Target, a putative hydrolase from Leptospira: MLPYQSFVNQLSRDFDAIPDTSETKSGVIFPLFGSKETAEGIILTERAKHLKSHPGQISFPGGVMETSDPNLLVTALREWEEEMGVERTALDILGKLQGLHTRTGFHITPFLAKYDGDFTFSQNKDEVERIILLPFSDLWTRPFYAIQIPGREPNHFAYYFDLPDGLLWGATCEMILRFLKEHSPFDRSPQIVQPNLTKPPYLDPKSL

Starting binder, a nanobody (VHH): EVQLVESGGGLVQAGGSLRLSCVASGITYGLKNMAWYRQPPGNERDWVATILSFSDNYADSVKGRFTVSRDNAKNTLYLQMNSLEPEDTATYYCWDITYSIWGQGTLVTVSS

Predicted structure:
Amino acid sequence: MLPYQSFVNQLSRDFDAIPDTSETKSGVIFPLFGSKETAEGIILTERAKHLKSHPGQISFPGGVMETSDPNLLVTALREWEEEMGVERTALDILGKLQGLHTRTGFHITPFLAKYDGDFTFSQNKDEVERIILLPFSDLWTRPFYAIQIPGREPNHFAYYFDLPDGLLWGATCEMILRFLKEHSPFDRSPQIVQPNLTKPPYLDPKSL
Amino acid sequence: EVQLVESGGGLVQAGGSLRLSCVASGITYGLKNMAWYRQPPGNERDWVATILSFSDNYADSVKGRFTVSRDNAKNTLYLQMNSLEPEDTATYYCWDITYSIWGQGTLVTVSS
């Protein structure tokens, strides 16, 4: 669906750089799957349901930078191994994507990678409930919504996909949308809807 | 134990050429994600070039003059440097991106 050659040469490859910010630094792997020449989808995780932060949320594998990490790519690769049970050498690193500032004081740096292995992961059940394979076709066809979160800046929208595996939203959705906008022909406009919940995720697709 | 050893540095006149080598030992996964960096005297380390499975990429300052390549049979990464200028004077390092392993560096001095 997306040929690797159509976007890989546009990506930053200065992997040793660390963001100059006071925010908590984190790194994630943005793992693509598909054929040798064409990306067809994204590998994501469902967070374990007992976790205190974002239980059950769809997210990229990754985590917070530790003192022993020399850069955020090492952070992301270490977390990939811990969470997915797959060695980092199964990834072909494609590039570094633009970082995301969260409202909770995190800076997230995503590293785009190609995964050529099989899909029989040995995920760490303490952190990962299951592995999600998100085909790009779902991002083109599944319900896509935008809301204004109550009490936040006007014209600042939060975006949602109602996927078969669950609701895709938050920082993970934002990073995916930035990738699609910059590196794909993705051109969908979301349906603007009213929030129907007062707390995260602010939207229950079943009530639509 | 993975080790990277750079060689091929030296003194060269402006307009000249050098080829740097980075020989890897203890690598069982090949040289698929590698980079060259340089550290000019008294300055921070700057990115020069990256070679990945699908592509190579260069800093604007060296694009068109430098070429990265590899020979997996010899476990060796190369940096071909042409049309050298005094601003290219630096210690050059190879870097294994996958495990964040640096070589010890090789000095290149370009005289005017």

The site spanned the target's helix around Gln5, the loop from Arg13 to Asp16, helical residues including Leu73, Arg88 and Thr89, and the strand through Asp92 and Leu94. Numbering runs sequentially along each chain, with no antibody scheme. All structures and binding outcomes here were computed, not measured. Each candidate carried one or two swaps in the binder and was compared with the best design so far, which I'll call the reference.

The first candidate was S100N in CDR3, where the serine grazed target Pro70, Asn71 and Val74. With asparagine present, the binder's predicted hold stayed about the same, so the starting design remained the reference. Asn100 settled against Val74, while binder Lys32 lost its salt bridge to target Asp92 and the framework gained bonds to target Asp16. These shifts may have offset one another.

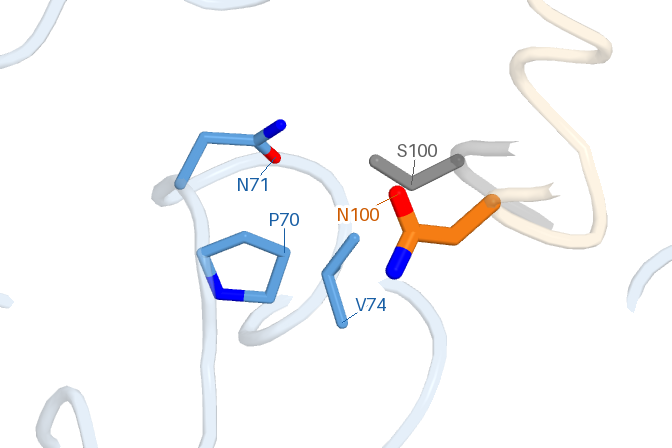
S100N near target Pro70, Asn71 and Val74, with the old side chain gray, the new one orange and target residues blue. Dashes in these pictures mark polar contacts in a single prediction; the description keeps to bonds found in a majority of the models.

Y99V replaced a CDR3 tyrosine that lay against target Arg88 and Thr89. The model suggested little effect on recognition. Valine made no lasting target contact, so the tyrosine's packing seemed dispensable here, though a new hydrogen bond from binder Tyr37 to the target's Asp16 backbone may have compensated.

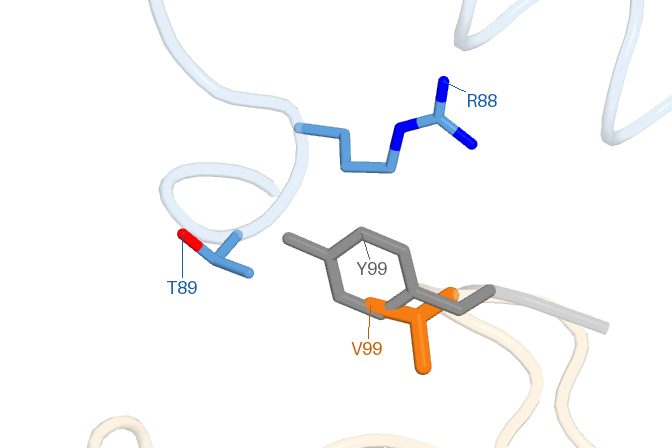
Y99V with target Arg88 and Thr89.

F54Y came paired with S100D. Phe54, in CDR2, rested on target Tyr4, Leu94 and Lys114 and hydrogen-bonded through its backbone to Gln5, while Ser100 sat at the rim. The predicted verdict was neutral. Tyr54 kept Gln5 and Lys114 but exchanged its other packing for a hydrogen bond to the target's Lys36 backbone, perhaps an even trade. Asp100 leaned on target Val74.

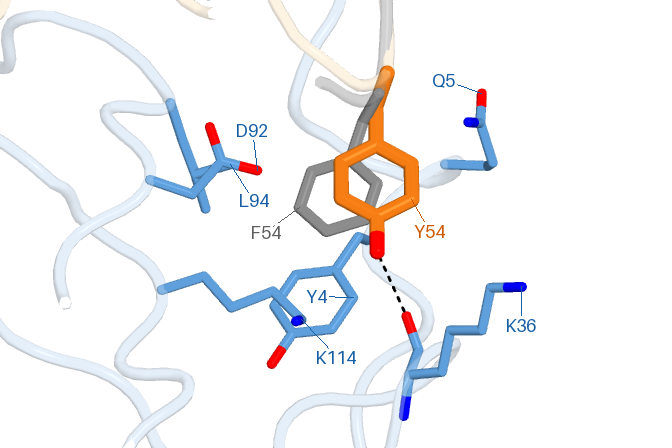
F54Y among target Tyr4, Gln5, Lys36, Leu94 and Lys114.

I97L altered a CDR3 isoleucine that touched target Phe15. In the modelled complex, this candidate bound more favorably and became the reference. Leucine kept Phe15 and also reached target Leu73. It branches farther from the backbone than isoleucine, which probably suited this hydrophobic patch better.

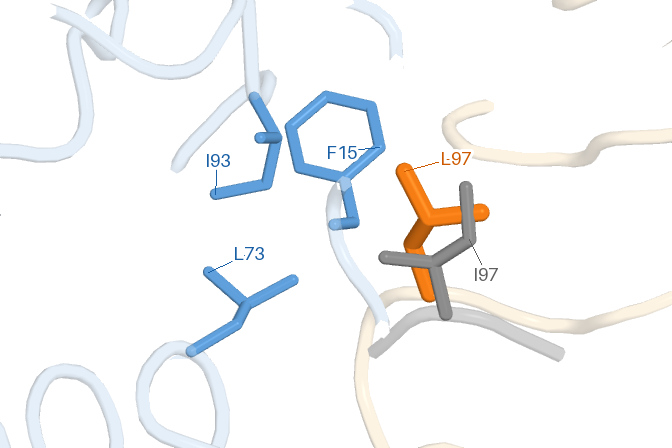
I97L with target Phe15, Leu73 and Ile93.

K32R changed the CDR1 lysine that hydrogen-bonded to the target's Thr89 backbone and formed a salt bridge with Asp92. With arginine in place, the binder was predicted to underperform the reference by a wide margin. No reliable pose emerged, so there were no contacts to explain it. The charge was unchanged, and my guess is that the broad guanidinium group did not fit where lysine's compact tip had.

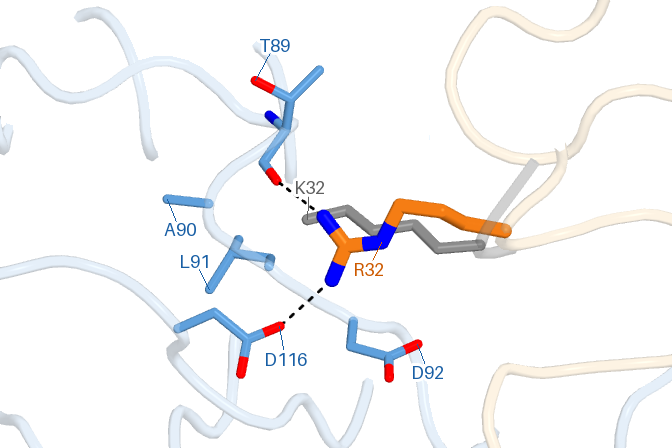
K32R near target Thr89, Leu91 and Asp92.

S53T and L97T came together. Ser53, in CDR2, hydrogen-bonded to target Asp92, and Leu97 contacted Phe15 and Leu73. The takeaway was that predicted binding held steady, and neither swap was kept. Thr53 preserved the hydrogen bond, as a hydroxyl side chain could, while Thr97 touched only Phe15. Reaching Leu73 was evidently not essential in this pairing.

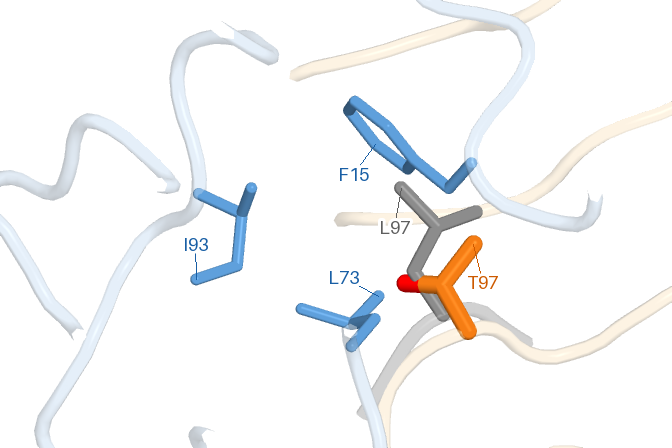
L97T with target Phe15, Leu73 and Ile93.

D56T replaced a CDR2 aspartate that only brushed target Asn9. With threonine present, the predicted hold tightened, and this became the reference, on top of I97L. Thr56 had no persistent target contact, so the contacts did not explain the gain. Removing a charge or changing the loop's preferred shape might have helped.

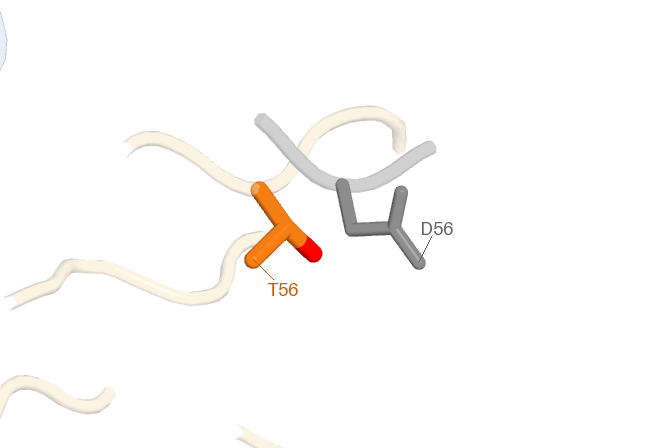
D56T, with no target residue close enough to be drawn.

S55Y put a ring where a CDR2 serine had hydrogen-bonded to target Arg13. The model suggested that recognition was about unchanged, and the reference stayed. Tyr55 lay against target Gln5 instead, and binder Asn33 gained a hydrogen bond to the target's Leu91 backbone while Tyr37 lost contacts. The interface apparently adjusted enough to accommodate the ring.

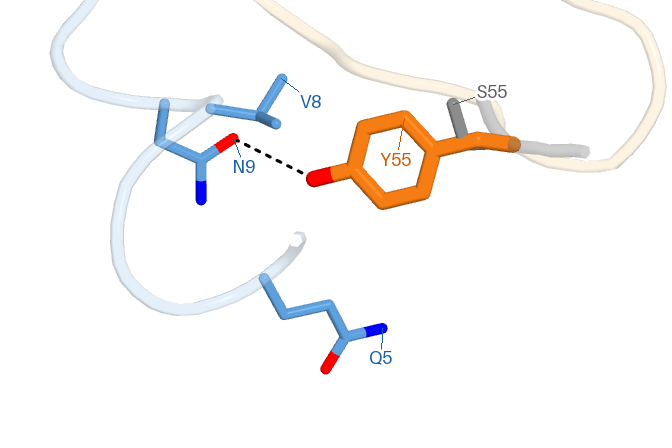
S55Y near target Gln5, Val8 and Asn9, with the old binder laid onto the new pose.

N57V was combined with Y99R. Asn57, in CDR2, both touched and hydrogen-bonded to target Arg13, and Tyr99 lay on Arg88 and Thr89. The computed verdict was a loss. Val57 kept only the packing, Arg99 scarcely reached its partners, and binder Thr98 lost its grip on Arg88. The Lys32 salt bridge went too. Repulsion between Arg99 and target Arg88 was plausible, but neither swap was tested alone.

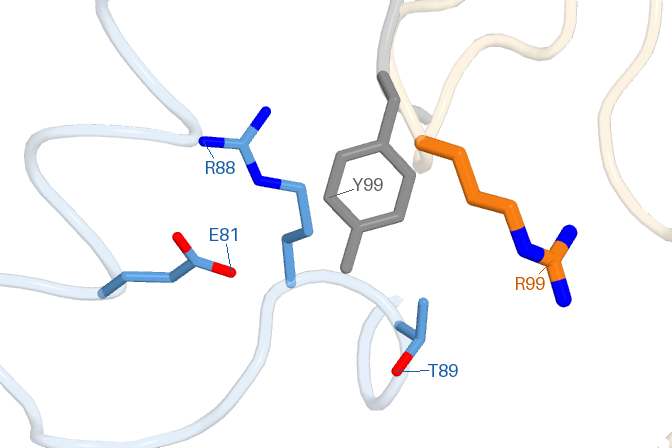
Y99R with target Glu81, Arg88 and Thr89.

N57G and Y99F changed the same two residues, the asparagine on target Arg13 and the tyrosine on Arg88 and Thr89. This candidate bound far more favorably in the model and became the reference. Phe99 kept the ring's packing. Gly57 hardly touched Arg13, but binder Trp47 and the Thr56 backbone gained hydrogen bonds to that arginine. Glycine may have made room for a closer fit, although the credit belonged to the pair.

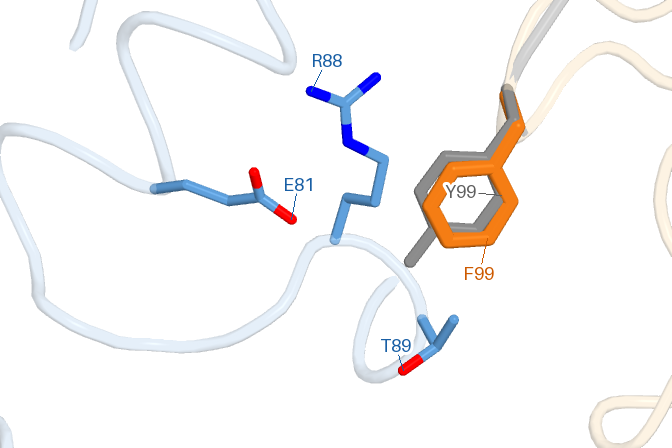
Y99F with target Glu81, Arg88 and Thr89.

F54E put an acid in place of the ring that now contacted target Tyr4, Val8, Leu94 and Lys114, with its backbone bonded to Gln5. The candidate was predicted to match the reference and was not kept. Glu54 retained the backbone bond and touched Val8 and Leu94, adding another hydrogen bond to Gln5 and a salt bridge to Lys114. These polar gains probably balanced losing the ring and binder Ser53's bond to target Asp92.

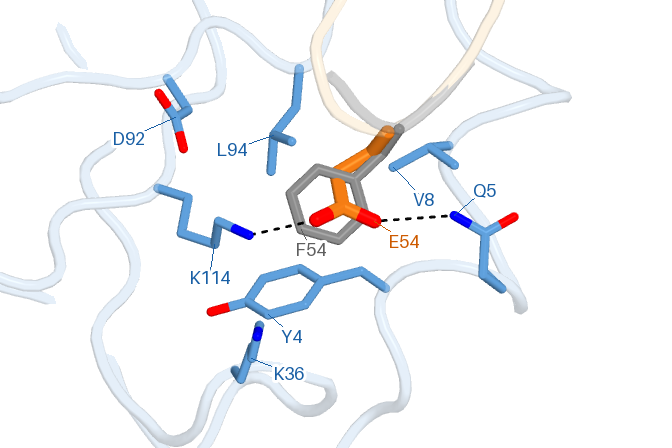
F54E among target Tyr4, Gln5, Val8, Leu94 and Lys114.

F54N and L97F altered both that ring and the leucine on target Phe15 and Leu73. Predicted binding deteriorated sharply. Phe97 kept its partners and added target Ile93, but Asn54 made no stable contact, and its CDR2 neighbors Leu52, Ser53 and Ser55 each lost one. Asparagine may have anchored the loop poorly, or the larger Phe97 may have pushed it away.

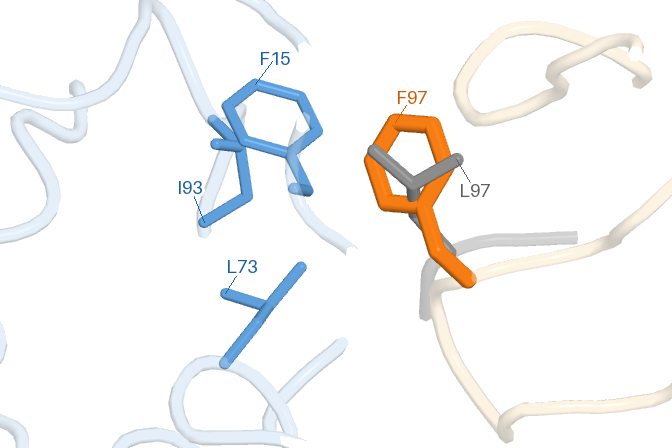
L97F with target Phe15, Leu73 and Ile93.

S55I replaced the serine, which by now touched target Val8 as well as bonding to Arg13. With isoleucine present, the predicted hold loosened greatly. Ile55 kept only Val8, binder Leu52 came off target Arg13 and Phe15, and Phe54 lost its backbone bond to Gln5. Since tyrosine had been tolerated earlier, neither size nor the missing hydrogen bond seemed a sufficient reason. Branching next to the backbone may have distorted the loop.

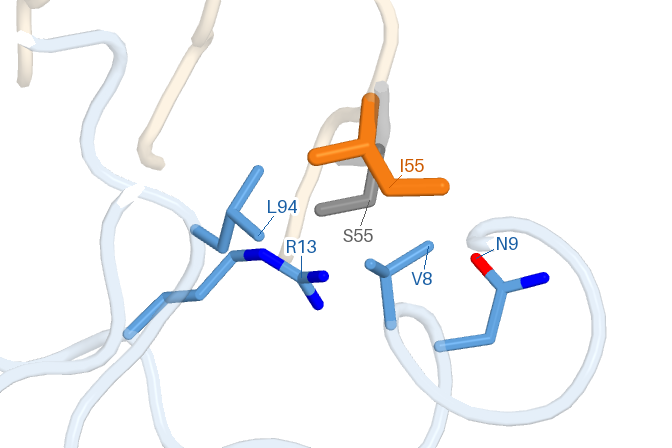
S55I near target Val8, Asn9, Arg13 and Leu94.

S53K and S55D placed opposite charges beside target Asp92 and Arg13, to which the two serines had hydrogen-bonded. The model suggested that the pair hindered recognition. Both salt bridges formed, but binder Leu52 lost target Arg13, Phe54 lost Tyr4, and framework Arg45 lost its salt bridge to Asp16. The new ion pairs probably did not repay the disturbed fit and the cost of shedding water.

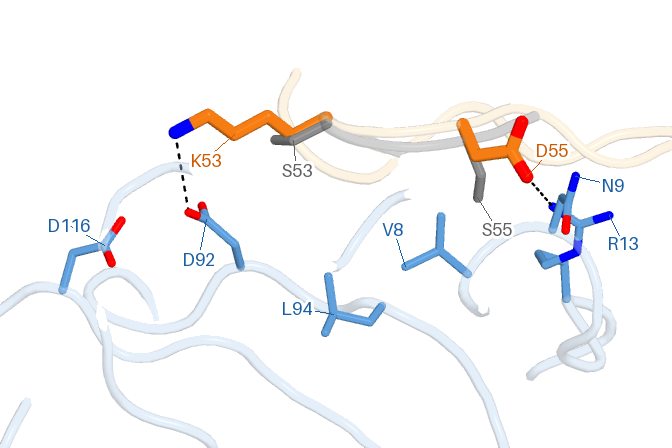
S55D and S53K with target Asn9, Arg13 and Asp92.

Y29F came with F54L. Tyr29, in CDR1, rested on target Thr89, and Phe54 lay between the Gln5 helix and Leu94. The predicted verdict was neutral, leaving the reference unchanged. Phe29 still touched Thr89, and Leu54 kept Tyr4, Leu94 and the backbone bond to Gln5. A smaller hydrophobic side chain seemed adequate there.

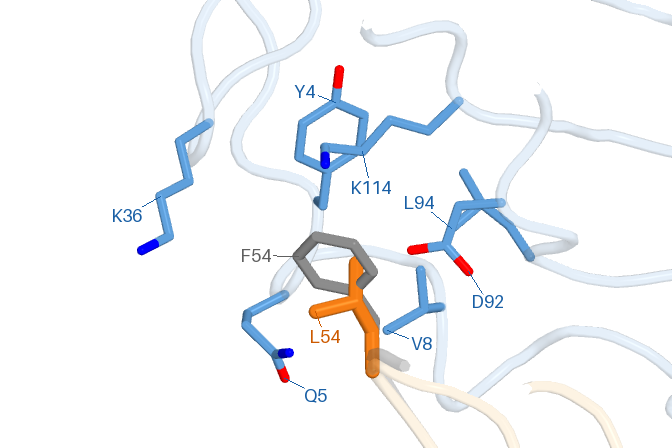
F54L among target Tyr4, Gln5, Val8, Leu94 and Lys114.

N33Y was paired with S55I. Asn33, in CDR1, sat against target Ile93, and Ser55 contacted Val8 and Arg13. The modelled candidate bound far less favorably than the reference and had no dependable pose. S55I alone had already caused a large drop, so this said little about Tyr33.

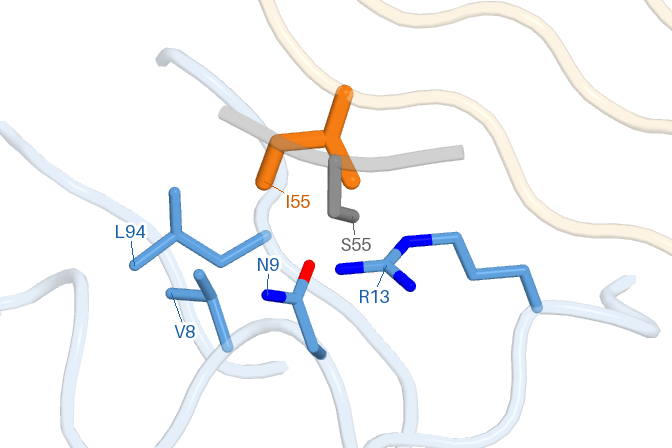
S55I near target Val8, Asn9, Arg13 and Leu94.

L52D replaced a CDR2 leucine nestled among target Arg13, Phe15, Ile93 and Leu94. With aspartate in place, the binder was predicted to underperform the reference. Asp52 formed a salt bridge with Arg13 but gave up the hydrophobic packing, and binder Phe54 and Ser55 came off target Val8. A charge likely suited this largely nonpolar spot poorly.

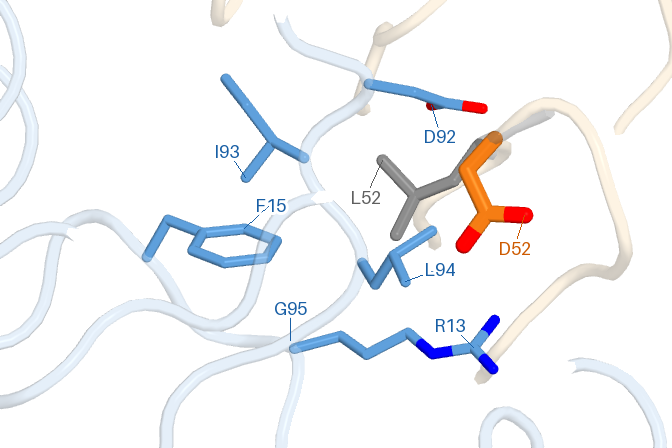
L52D among target Arg13, Phe15, Ile93 and Leu94.

The best design overall carried D56T, N57G, I97L and Y99F. It was predicted to bind far better than the start, with a confidently modelled interface.

Final sequence: EVQLVESGGGLVQAGGSLRLSCVASGITYGLKNMAWYRQPPGNERDWVATILSFSTGYADSVKGRFTVSRDNAKNTLYLQMNSLEPEDTATYYCWDLTFSIWGQGTLVTVSS

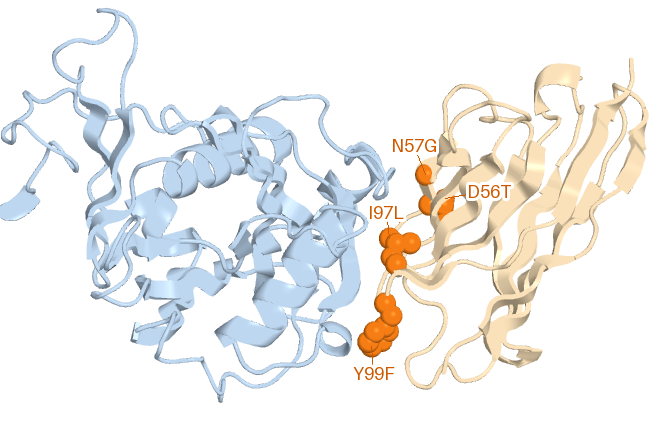
The final complex, with the target pale blue, the binder pale orange and the side chains that differ from the start as orange spheres.

For this target, the predictions favored a hydrophobic center, with binder Leu52 against target Phe15, Ile93 and Leu94, and Leu97 against Phe15 and Leu73. Around it they favored lysine at binder position 32 and small hydroxyl side chains at 53 and 55, facing target Asp92 and Arg13. Thr56 was preferred to aspartate, and Gly57 paired with Phe99 gave the largest gain. Framework residues Tyr37, Arg45, Trp47 and Trp102 also held the target's Arg13 to Asp16 loop, though none was varied. Position 54 accepted aromatic, aliphatic or acidic side chains, all of which kept the backbone bond to target Gln5, and position 100 was forgiving.

The predictions argued against Arg32, Asp52 and Ile55 in the binder, and against the pairs Val57 with Arg99, Asn54 with Phe97, and Lys53 with Asp55. Adding a salt bridge in CDR2 never improved predicted binding, so I would preserve that loop's packing and backbone hydrogen bonds before adding charge.